Editing a minibinder against a phasin family protein

The target was a phasin family protein with this sequence: MTQNPFTAVFDAQRTALEQSQSFAHEALEAQQTSISAIADVVETSGSLAESNAELTKGAIHAYFDALEASMPEEAAEFDDLRELVDEGFDSATEAQSQSLEAVLEALEESELAYEEFAANYSEVVDSSFDAALEAHKQVEENVEAVAEDVETAADEFDASA

The starting design was a 63-residue minibinder: SLEFKKRVTREGIEGASDAIKILRKRLKESKGDSKETRIRIMSLLGIAINKRPALLYVLKKLN

Predicted structure:
């Protein structure tokens, strides 16, 4: 390969193009990872909410149990209160679970759609960078030819002198 | 009776409010404590915070 004053510049330009291509692929992978992470956060948040609801229900039951122990003649009243608490938590938990499932399904569908888009986009990106790298190669070859012409002209001038 | 159930429920709400106040103070005082200790305090605070709306729901159903 002939050394000319532009070789380092063309090498740096080619490296920058290849790094840009690599960054585009990294960005696509990062987006895929982000969709998956959002789904995990949603699922984890739902699990924590269910666990918190069970602990809270248990704490309210314990409050009523303690009072019942000191007022056993009121057992039917505390049964009624426990039933109301259970009804409220069961209803809220079921509604939350149904909403969570709908969100998780939508996120899963989005993840699958993104995978298809990313594959198609990667093909376009790779084709675009391949074209840019080929054009860069053509420019480099043209500059090398001009540099050779300048060198030849300089040699002819010196020889005629 | 209905009035008994309402009174017990209101007392539970007041107890949750008191627990929130105490646990917020404990959380503030726990700044130098272990991560495990602070997480336990926050969990108890979360339970107390959620007890109030649950018992308010019960009180509303009793009306």
């Amino acid at each position: 390969m002939t050394q000319n004053p532009f070789t380092a510049v063309f090498d740096a330009q080619r490296t920058a193009l290849e790094q840009s291509q690599s960054f585009a692929h990294e960005a696509l992978e990062a987006q895929q990872t982000s969709i998956s992470a959002i789904a995990d956060v949603v699922e984890t948040s739902g699990s924590l909410a269910e666990s918190n609801a069970e602990l809270t229900k248990g704490a309210i039951h314990a409050y009523f149990d303690a009072l019942e122990a000191s007022m056993p003649e009121e057992a039917a009243e505390f049964d009624d209160l426990r039933e109301l608490v259970d009804e409220g938590f069961d209803s809220a938990t079921e509604a939350q679970s149904q909403s969570l499932e709908a969100v998780l399904e939508a996120l899963e569908e989005s993840e699958l759609a993104y995978e298809e888009f990313a594959a198609n986009y990667s093909e376009v990106v790779d084709s675009s960078f391949d074209a840019a790298l080929e054009a860069h190669k053509q420019v480099e070859e043209n500059v090398e030819a001009v540099a050779e012409d300048v060198e030849t002209a300089a040699d002819e001038f010196d020889a005629s002198a | 009776s209905l009035e008994f159930k309402k009174r017990v429920t209101r007392e539970g709400i007041e107890g949750a409010s008191d627990a929130i106040k105490i646990l917020r103070k404990r959380l503030k005082e726990s700044k130098g404590d272990s991560k495990e200790t602070r997480i336990r305090i926050m969990s108890l605070l979360g339970i107390a915070i959620n007890k109030r709306p649950a018992l308010l729901y019960v009180l509303k159903k009793l009306n």

All structures and changes in binding described here were predicted by computation, and none was observed in an experiment.

The first variant was F4R/K5N/I47T. In the binder's first helix, Phe4 lay against the target's Met71, Glu74, Glu77 and Phe78, while Lys5 formed salt bridges with target Glu77 and Asp80 and touched Leu81. In its second helix, Ile47 met target Leu55. The variant ranked worse than the starting design, which remained the incumbent. It could not be placed reliably on the target, but losing both an aromatic ring and a well-paired charge was a plausible cost.

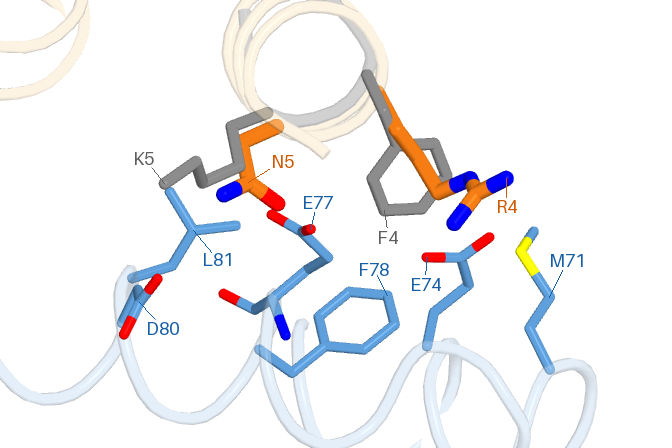
F4R and K5N overlaid on the earlier pose near target Met71, Glu77, Phe78 and Asp80, with old side chains in gray, new ones in orange and target residues in blue. Throughout, dashed lines are the polar contacts of just the one model drawn; the text follows the consensus of the predictions, so the two can differ.

L55V/Y57R changed the binder's second helix, where Leu55 touched target Ile60 and Tyr57 rested on target Gly88. The pair was predicted to be deleterious, and its binding geometry was uncertain. Valine may have been too short to reach Ile60, and arginine may have covered the exposed backbone at Gly88 less well than a ring.

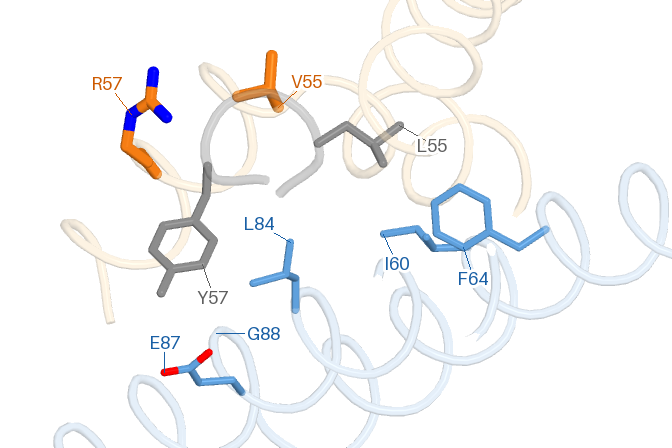
L55V and Y57R superimposed on the earlier pose, with target Ile60, Phe64, Glu87 and Gly88.

F4L/K5H/E11Y replaced binder Phe4, beside target Met71 and Phe78; binder Lys5, paired with target Glu77 and Asp80; and binder Glu11, which only grazed target Tyr63. It scored below the incumbent and gave no dependable pose. Histidine is mostly uncharged at neutral pH, so weaker pairing with the acidic residues was one possible cause.

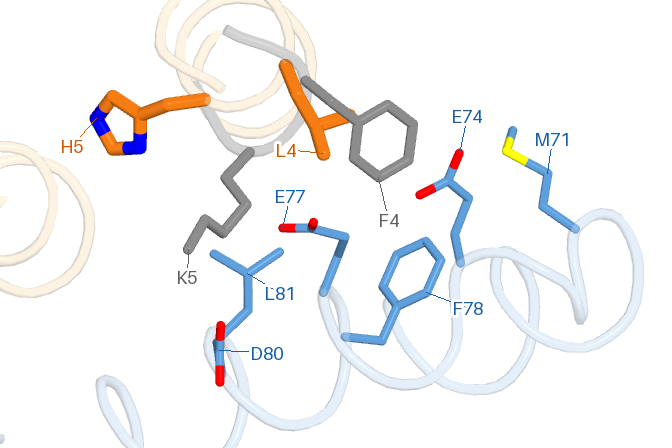
K5H and F4L laid onto the earlier pose beside target Met71, Glu77, Phe78 and Asp80.

In K5F/A54Y, aromatic rings replaced the binder's salt-bridging Lys5 and its Ala54, which sat against target Phe89. This variant was predicted to bind worse. Its contacts could not be established, though phenylalanine cannot form a salt bridge, and tyrosine may have crowded a spot that had held only a methyl group.

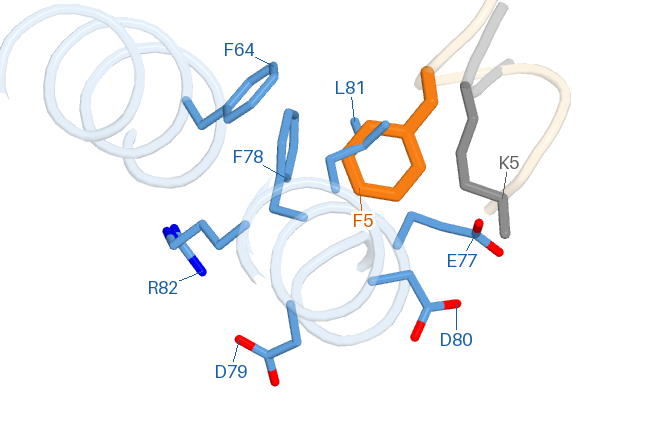
K5F overlaid on the earlier pose among target Glu77, Phe78, Asp80 and Leu81.

E11G/L55G/Y57E altered the binder's Glu11, at the edge of target Tyr63, along with its Leu55 and Tyr57, which met target Ile60 and Gly88 respectively. The edits were predicted to destabilize the complex, and no clear pose emerged. Glycine at binder position 55 left no side chain to bury, and the new glutamate may have been repelled by target Glu87.

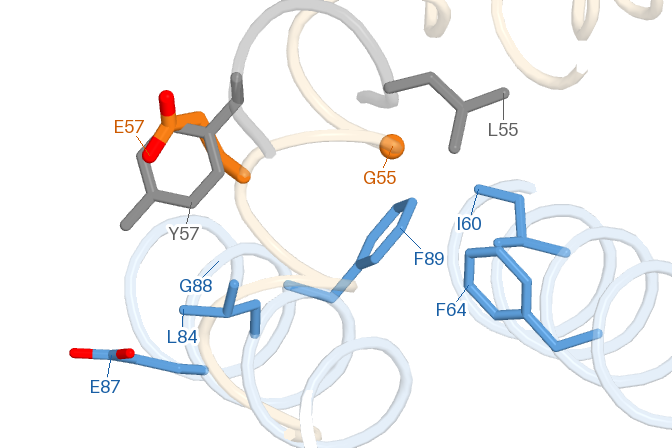
Y57E and L55G on the earlier pose, with target Ile60, Phe64, Glu87 and Gly88.

Next came S1H/G12W/I47Y. Binder Ser1 and Gly12 had backbone hydrogen bonds with target Glu77 and Tyr63 respectively, and binder Ile47 leaned on target Leu55. The variant ranked below the incumbent. Its placement was unresolved, but tryptophan might have been hard to fit where glycine had let the first helix approach Tyr63 closely.

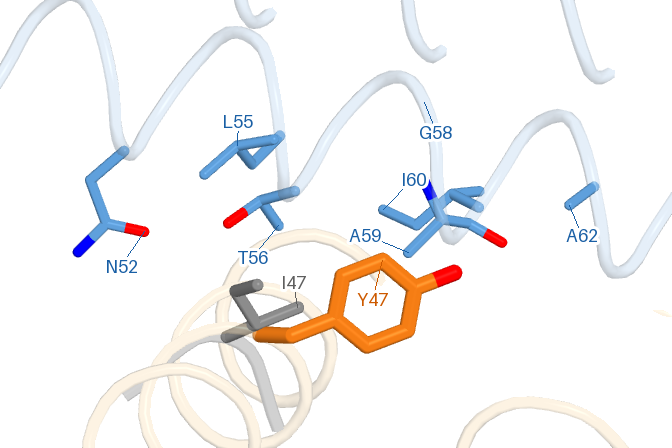
I47Y superimposed on the earlier pose near target Asn52, Leu55, Thr56 and Ala59.

F4R/V8A/N50I took the binder's Phe4 ring away from target Met71 and Phe78. It also changed binder Val8, nestled among target Tyr63, Phe64 and Leu67, and binder Asn50, next to target Thr56. The combination was predicted to be deleterious. With no trustworthy pose, lost hydrophobic packing along the first helix was only a reasonable guess at the cause.

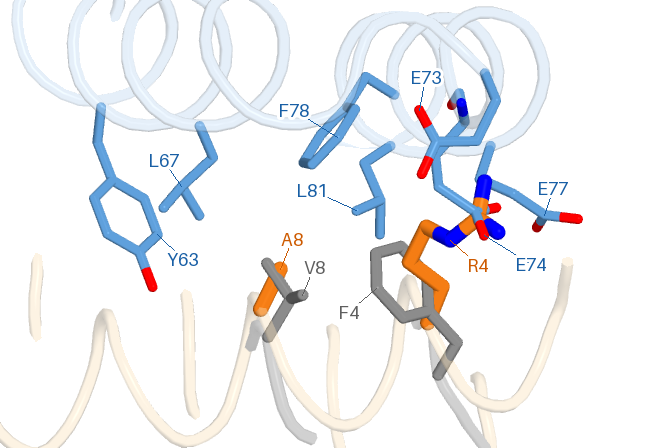
V8A and F4R laid onto the earlier pose, with target Tyr63, Leu67, Glu77 and Phe78.

S43F/L55F put phenylalanines into the binder's second helix, where Ser43 had no lasting contact and Leu55 touched target Ile60. The variant scored above the starting design and became the incumbent. Binder Phe43 reached target Leu55, and binder Phe55 spread across target Ile60, Tyr63 and Phe64. Binder Ile47 shifted from target Leu55 to Thr56, and binder Lys61 met target Leu84. The rings probably buried more hydrophobic surface, although their contributions could not be separated.

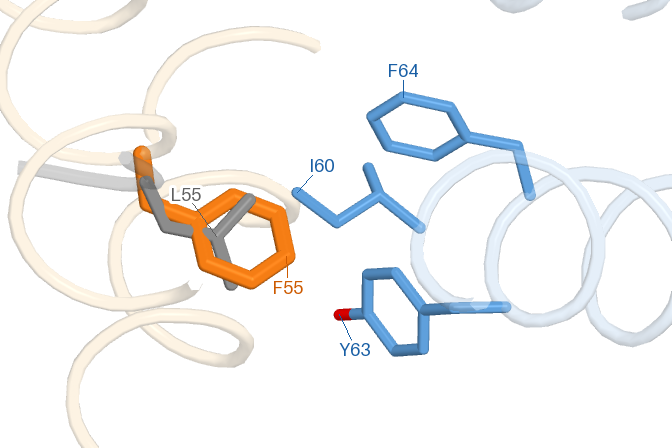
L55F with target Ile60, Tyr63 and Phe64.

I39F/I47M was built on this new incumbent, in which binder Ile39 had no steady partner and binder Ile47 lay against target Thr56. It ranked far worse. No reliable pose was obtained, and the earlier contacts did not explain so large a penalty for edits that kept both positions hydrophobic.

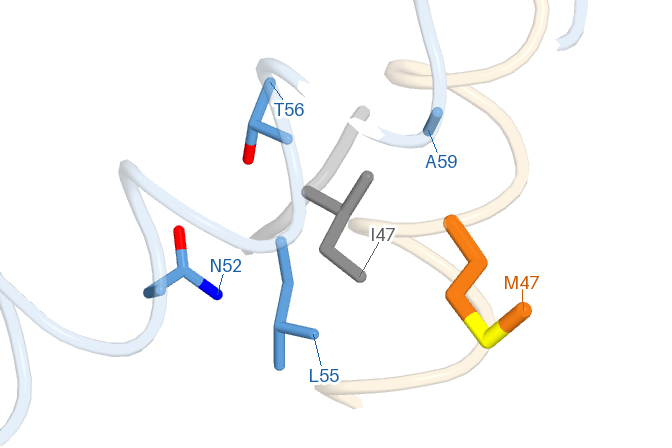
I47M overlaid on the earlier pose beside target Asn52, Leu55, Thr56 and Ala59.

F55V/Y57F shortened binder Phe55, which spanned target Ile60, Tyr63 and Phe64, and removed the hydroxyl from binder Tyr57, over target Gly88. The result was predicted to bind far worse, with no well-defined pose. Valine probably could not fill the space the ring had occupied, though the missing hydroxyl may also have mattered.

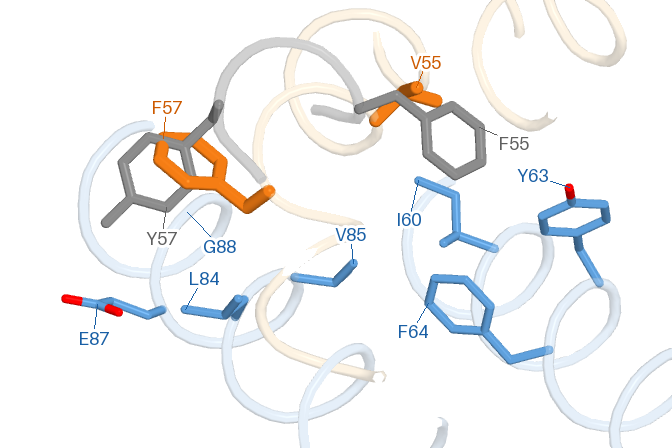
F55V and Y57F on the earlier pose, with target Ile60, Tyr63, Phe64, Glu87 and Gly88.

K28R/G46Q/K51A involved binder Lys28, which had no steady target contact; binder Gly46, which brushed target Asn52; and binder Lys51, which lay across target Ala59 and Ile60. The set was predicted to be beneficial and was carried forward. Binder Arg28 still had no regular partner, Gln46 only skimmed target Asn52, and Ala51 kept the contact with target Ile60. Elsewhere, binder Val8 lost its packing against target Tyr63. These contacts did not account for the gain, though removing a charge from a hydrophobic surface may have helped.

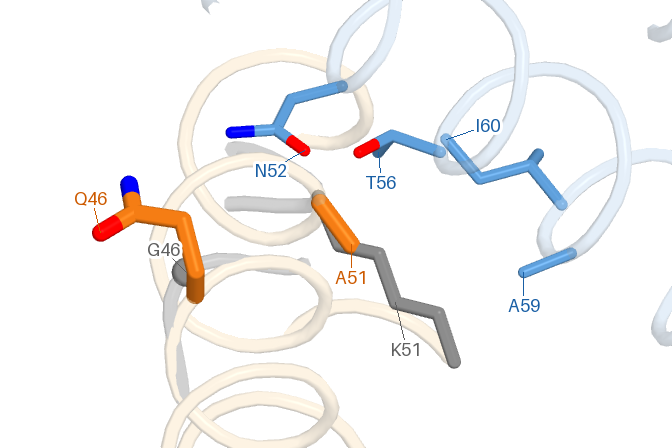
K51A and G46Q with target Asn52, Thr56, Ala59 and Ile60.

V8L/F55L placed a leucine in each helix. In the incumbent, binder Val8 touched target Phe64 and Leu81, and binder Phe55 covered target Ile60, Tyr63 and Phe64. The variant scored far below the incumbent. Binder Leu8 retained the backbone hydrogen bond to target Tyr63 but now packed against Leu67 and Phe78, while binder Leu55 fell short of Tyr63. Either edit could have loosened the fit around the target's adjacent rings, Tyr63 and Phe64.

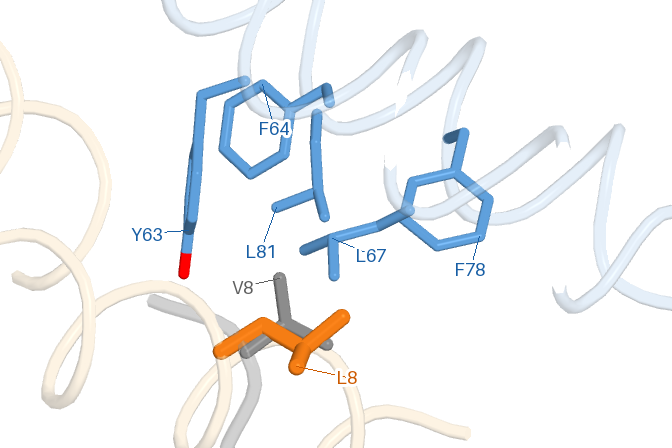
V8L among target Tyr63, Phe64, Leu67, Phe78 and Leu81.

F4K/E11M/K61A exchanged binder Phe4, still against target Met71, Glu74, Glu77 and Phe78, and two marginal binder residues: Glu11 near target Tyr63, and Lys61 near target Leu84 and Glu87. It was predicted to destabilize the complex greatly, and its pose was uncertain. Despite the acidic neighbors, lysine may have been a poor substitute for a hydrophobic side chain at position 4.

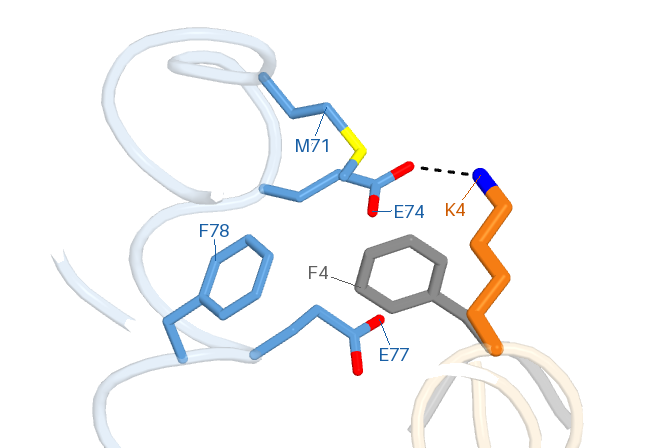
F4K with target Met71, Glu74, Glu77 and Phe78.

F4N/A51I put a small polar residue in place of that same binder ring and enlarged binder Ala51, which touched target Ile60. This variant ranked worse. Binder Asn4 hydrogen-bonded to target Glu74 but gave up the ring's packing, while binder Ile51 gained no new partner. Binder Lys5 lost its salt bridge to target Glu77, and binder Val8 moved from target Phe64 and Leu81 to Leu67. The new hydrogen bond apparently did not repay these losses.

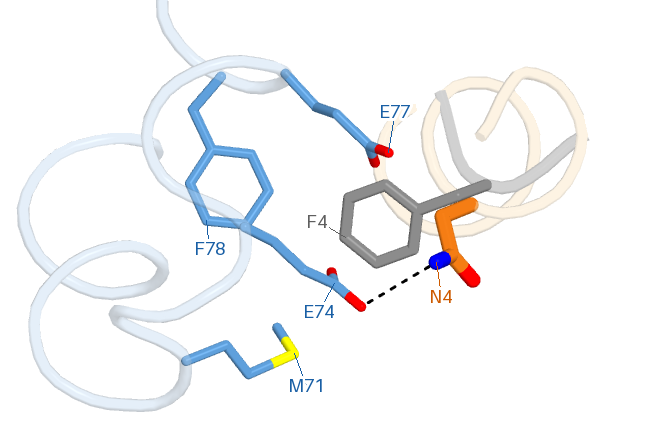
F4N beside target Met71, Glu74, Glu77 and Phe78.

S1H/K5N edited the binder's N-terminal end, where Ser1 had a backbone hydrogen bond with target Glu77 and Lys5 paired with target Glu77 and Asp80. The variant was predicted to bind worse. Binder His1 rested against Glu77, and binder Asn5 hydrogen-bonded to it while still touching target Leu81. The salt bridges were gone, suggesting that neutral contacts served this acidic patch less well than a positive charge.

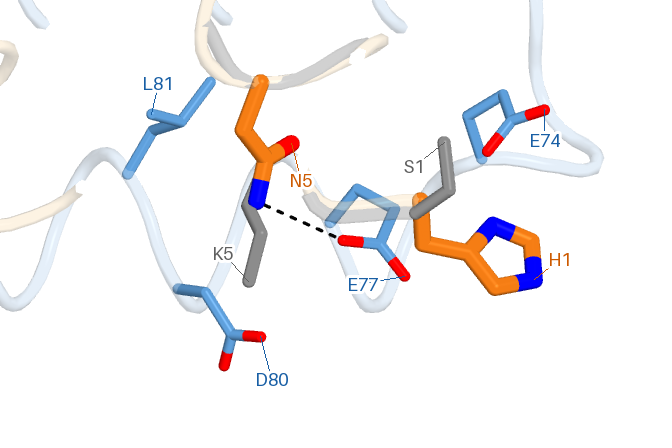
K5N and S1H with target Glu74, Glu77, Asp80 and Leu81.

N50E/L62A changed binder Asn50, against target Thr56, and binder Leu62, against target Leu84. The pair was predicted to be strongly deleterious. Binder Glu50 stayed on Thr56 and even added a hydrogen bond to it, but binder Ala62 made no lasting contact. Lost hydrophobic packing at the end of the helix was a likely cause, though the new charge could also have carried a cost.

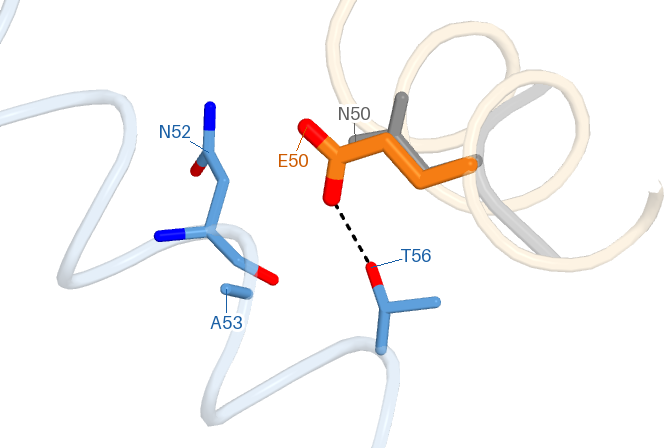
N50E with target Asn52, Ala53 and Thr56.

I47M/A54G replaced binder Ile47, on target Thr56, and binder Ala54, on target Phe89. It was predicted to stabilize the complex and became the incumbent. Binder Met47 lay against target Asn52 and Leu55, binder Phe43 also reached Asn52, and both formed backbone hydrogen bonds with that asparagine. Binder Gly54 only grazed Phe89, and binder Val8 regained its packing against target Tyr63. A flexible methionine and a smaller residue at 54 may together have let the second helix settle more closely around Asn52.

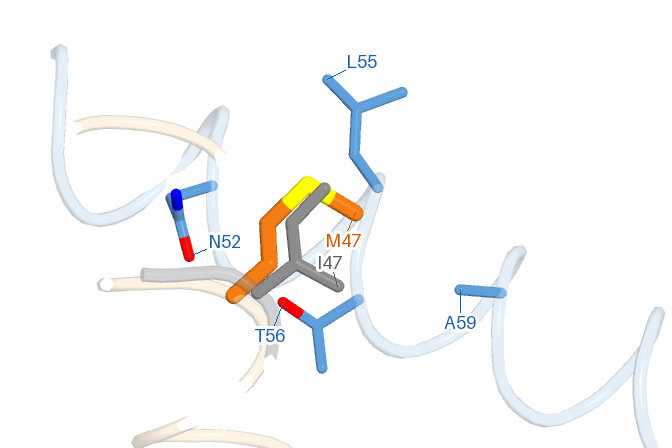
I47M with target Asn52, Leu55, Thr56 and Ala59.

F4L/I39F/K60R altered binder Phe4, which covered target Met71, Glu74, Glu77 and Phe78, plus binder Ile39 and Lys60, neither in steady contact. The variant scored above the incumbent and replaced it. Binder Leu4 kept Met71 and Glu74, binder Phe39 reached target Leu48, and binder Arg60 found no partner. Binder Ser1 lost its hydrogen bond, and binder Val8 traded packing on target Tyr63 and Phe64 for Leu67. Extending the interface to Leu48 may have outweighed the losses. F4L, I39F and I47M had all appeared in lower-ranked variants, so their effects probably depended on the residues accompanying them.

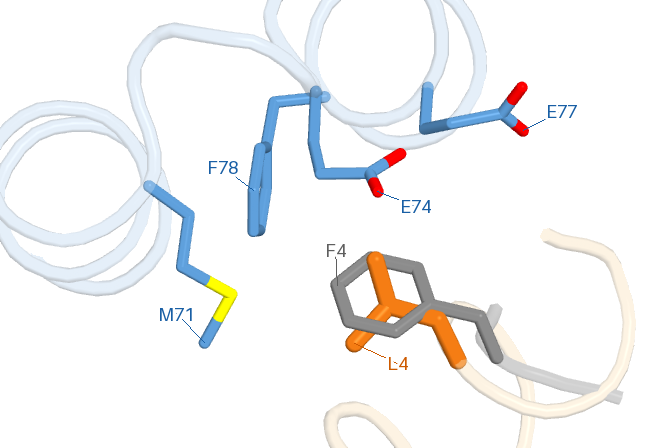
F4L with target Met71, Glu74, Glu77 and Phe78.

Q46H/A51S changed binder Gln46, by now resting against target Asn52, and binder Ala51, lightly touching target Thr56 and Ile60. It ranked far worse. The new side chains made much the same contacts as the old, but binder Phe43, Met47 and Asn50 all lost their hydrogen bonds to target Asn52. A stiffer histidine, a more polar serine or both may have disturbed the geometry of that network.

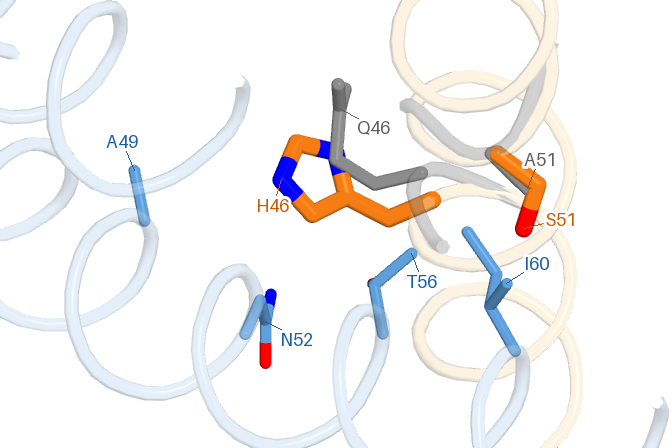
Q46H and A51S with target Ala49, Asn52, Thr56 and Ile60.

The best design overall therefore carried F4L/K28R/I39F/S43F/G46Q/I47M/K51A/A54G/L55F/K60R. It ranked far better than the start, and its interface was predicted with confidence.

Its sequence was: SLELKKRVTREGIEGASDAIKILRKRLRESKGDSKETRFRIMFLLQMAINARPGFLYVLRKLN

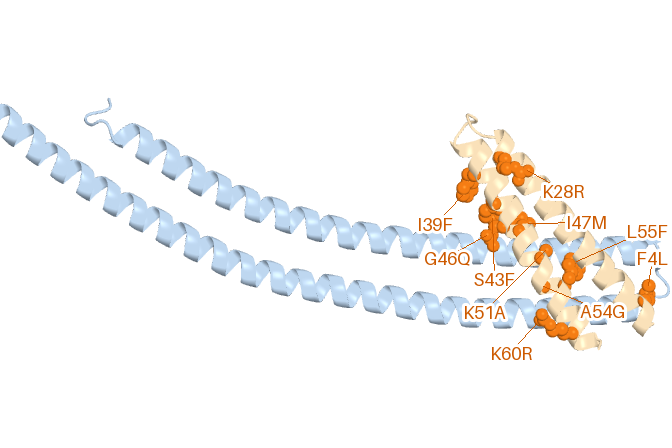
The whole final complex, with the target in pale blue, the binder in pale orange and the side chains that differ from the start as orange spheres.

Along the binder's second helix, the predictions favored broad hydrophobic coverage: Phe39 on target Leu48, Phe43 and Met47 on target Leu55, and Phe55 across target Ile60, Tyr63 and Phe64. Further along, binder Tyr57 lay over target Gly88 and hydrogen-bonded to Glu87, while binder Val58, Lys61 and Leu62 gathered around target Leu84. The main polar anchor appeared to be target Asn52, which had backbone hydrogen bonds with binder positions 43 and 47, a hydrogen bond with binder Asn50, and binder Gln46 alongside. Binder positions 51 and 54 stayed small in the best design.

On the first helix, the predictions favored a hydrophobic residue at 4 facing target Met71, a lysine at 5 for target Glu77 and Asp80, and compact Val8 and Gly12, with their backbone hydrogen bonds to target Tyr63. Variants ranked worse when they made binder position 4 polar or charged, removed the charge at 5, shrank 55 or 62, replaced Val8 or Tyr57, or broke the hydrogen bonds to target Asn52. Because every variant combined edits, these preferences apply most safely as a set: continuous hydrophobic packing, a positive charge at the acidic patch and an undisturbed polar network around Asn52.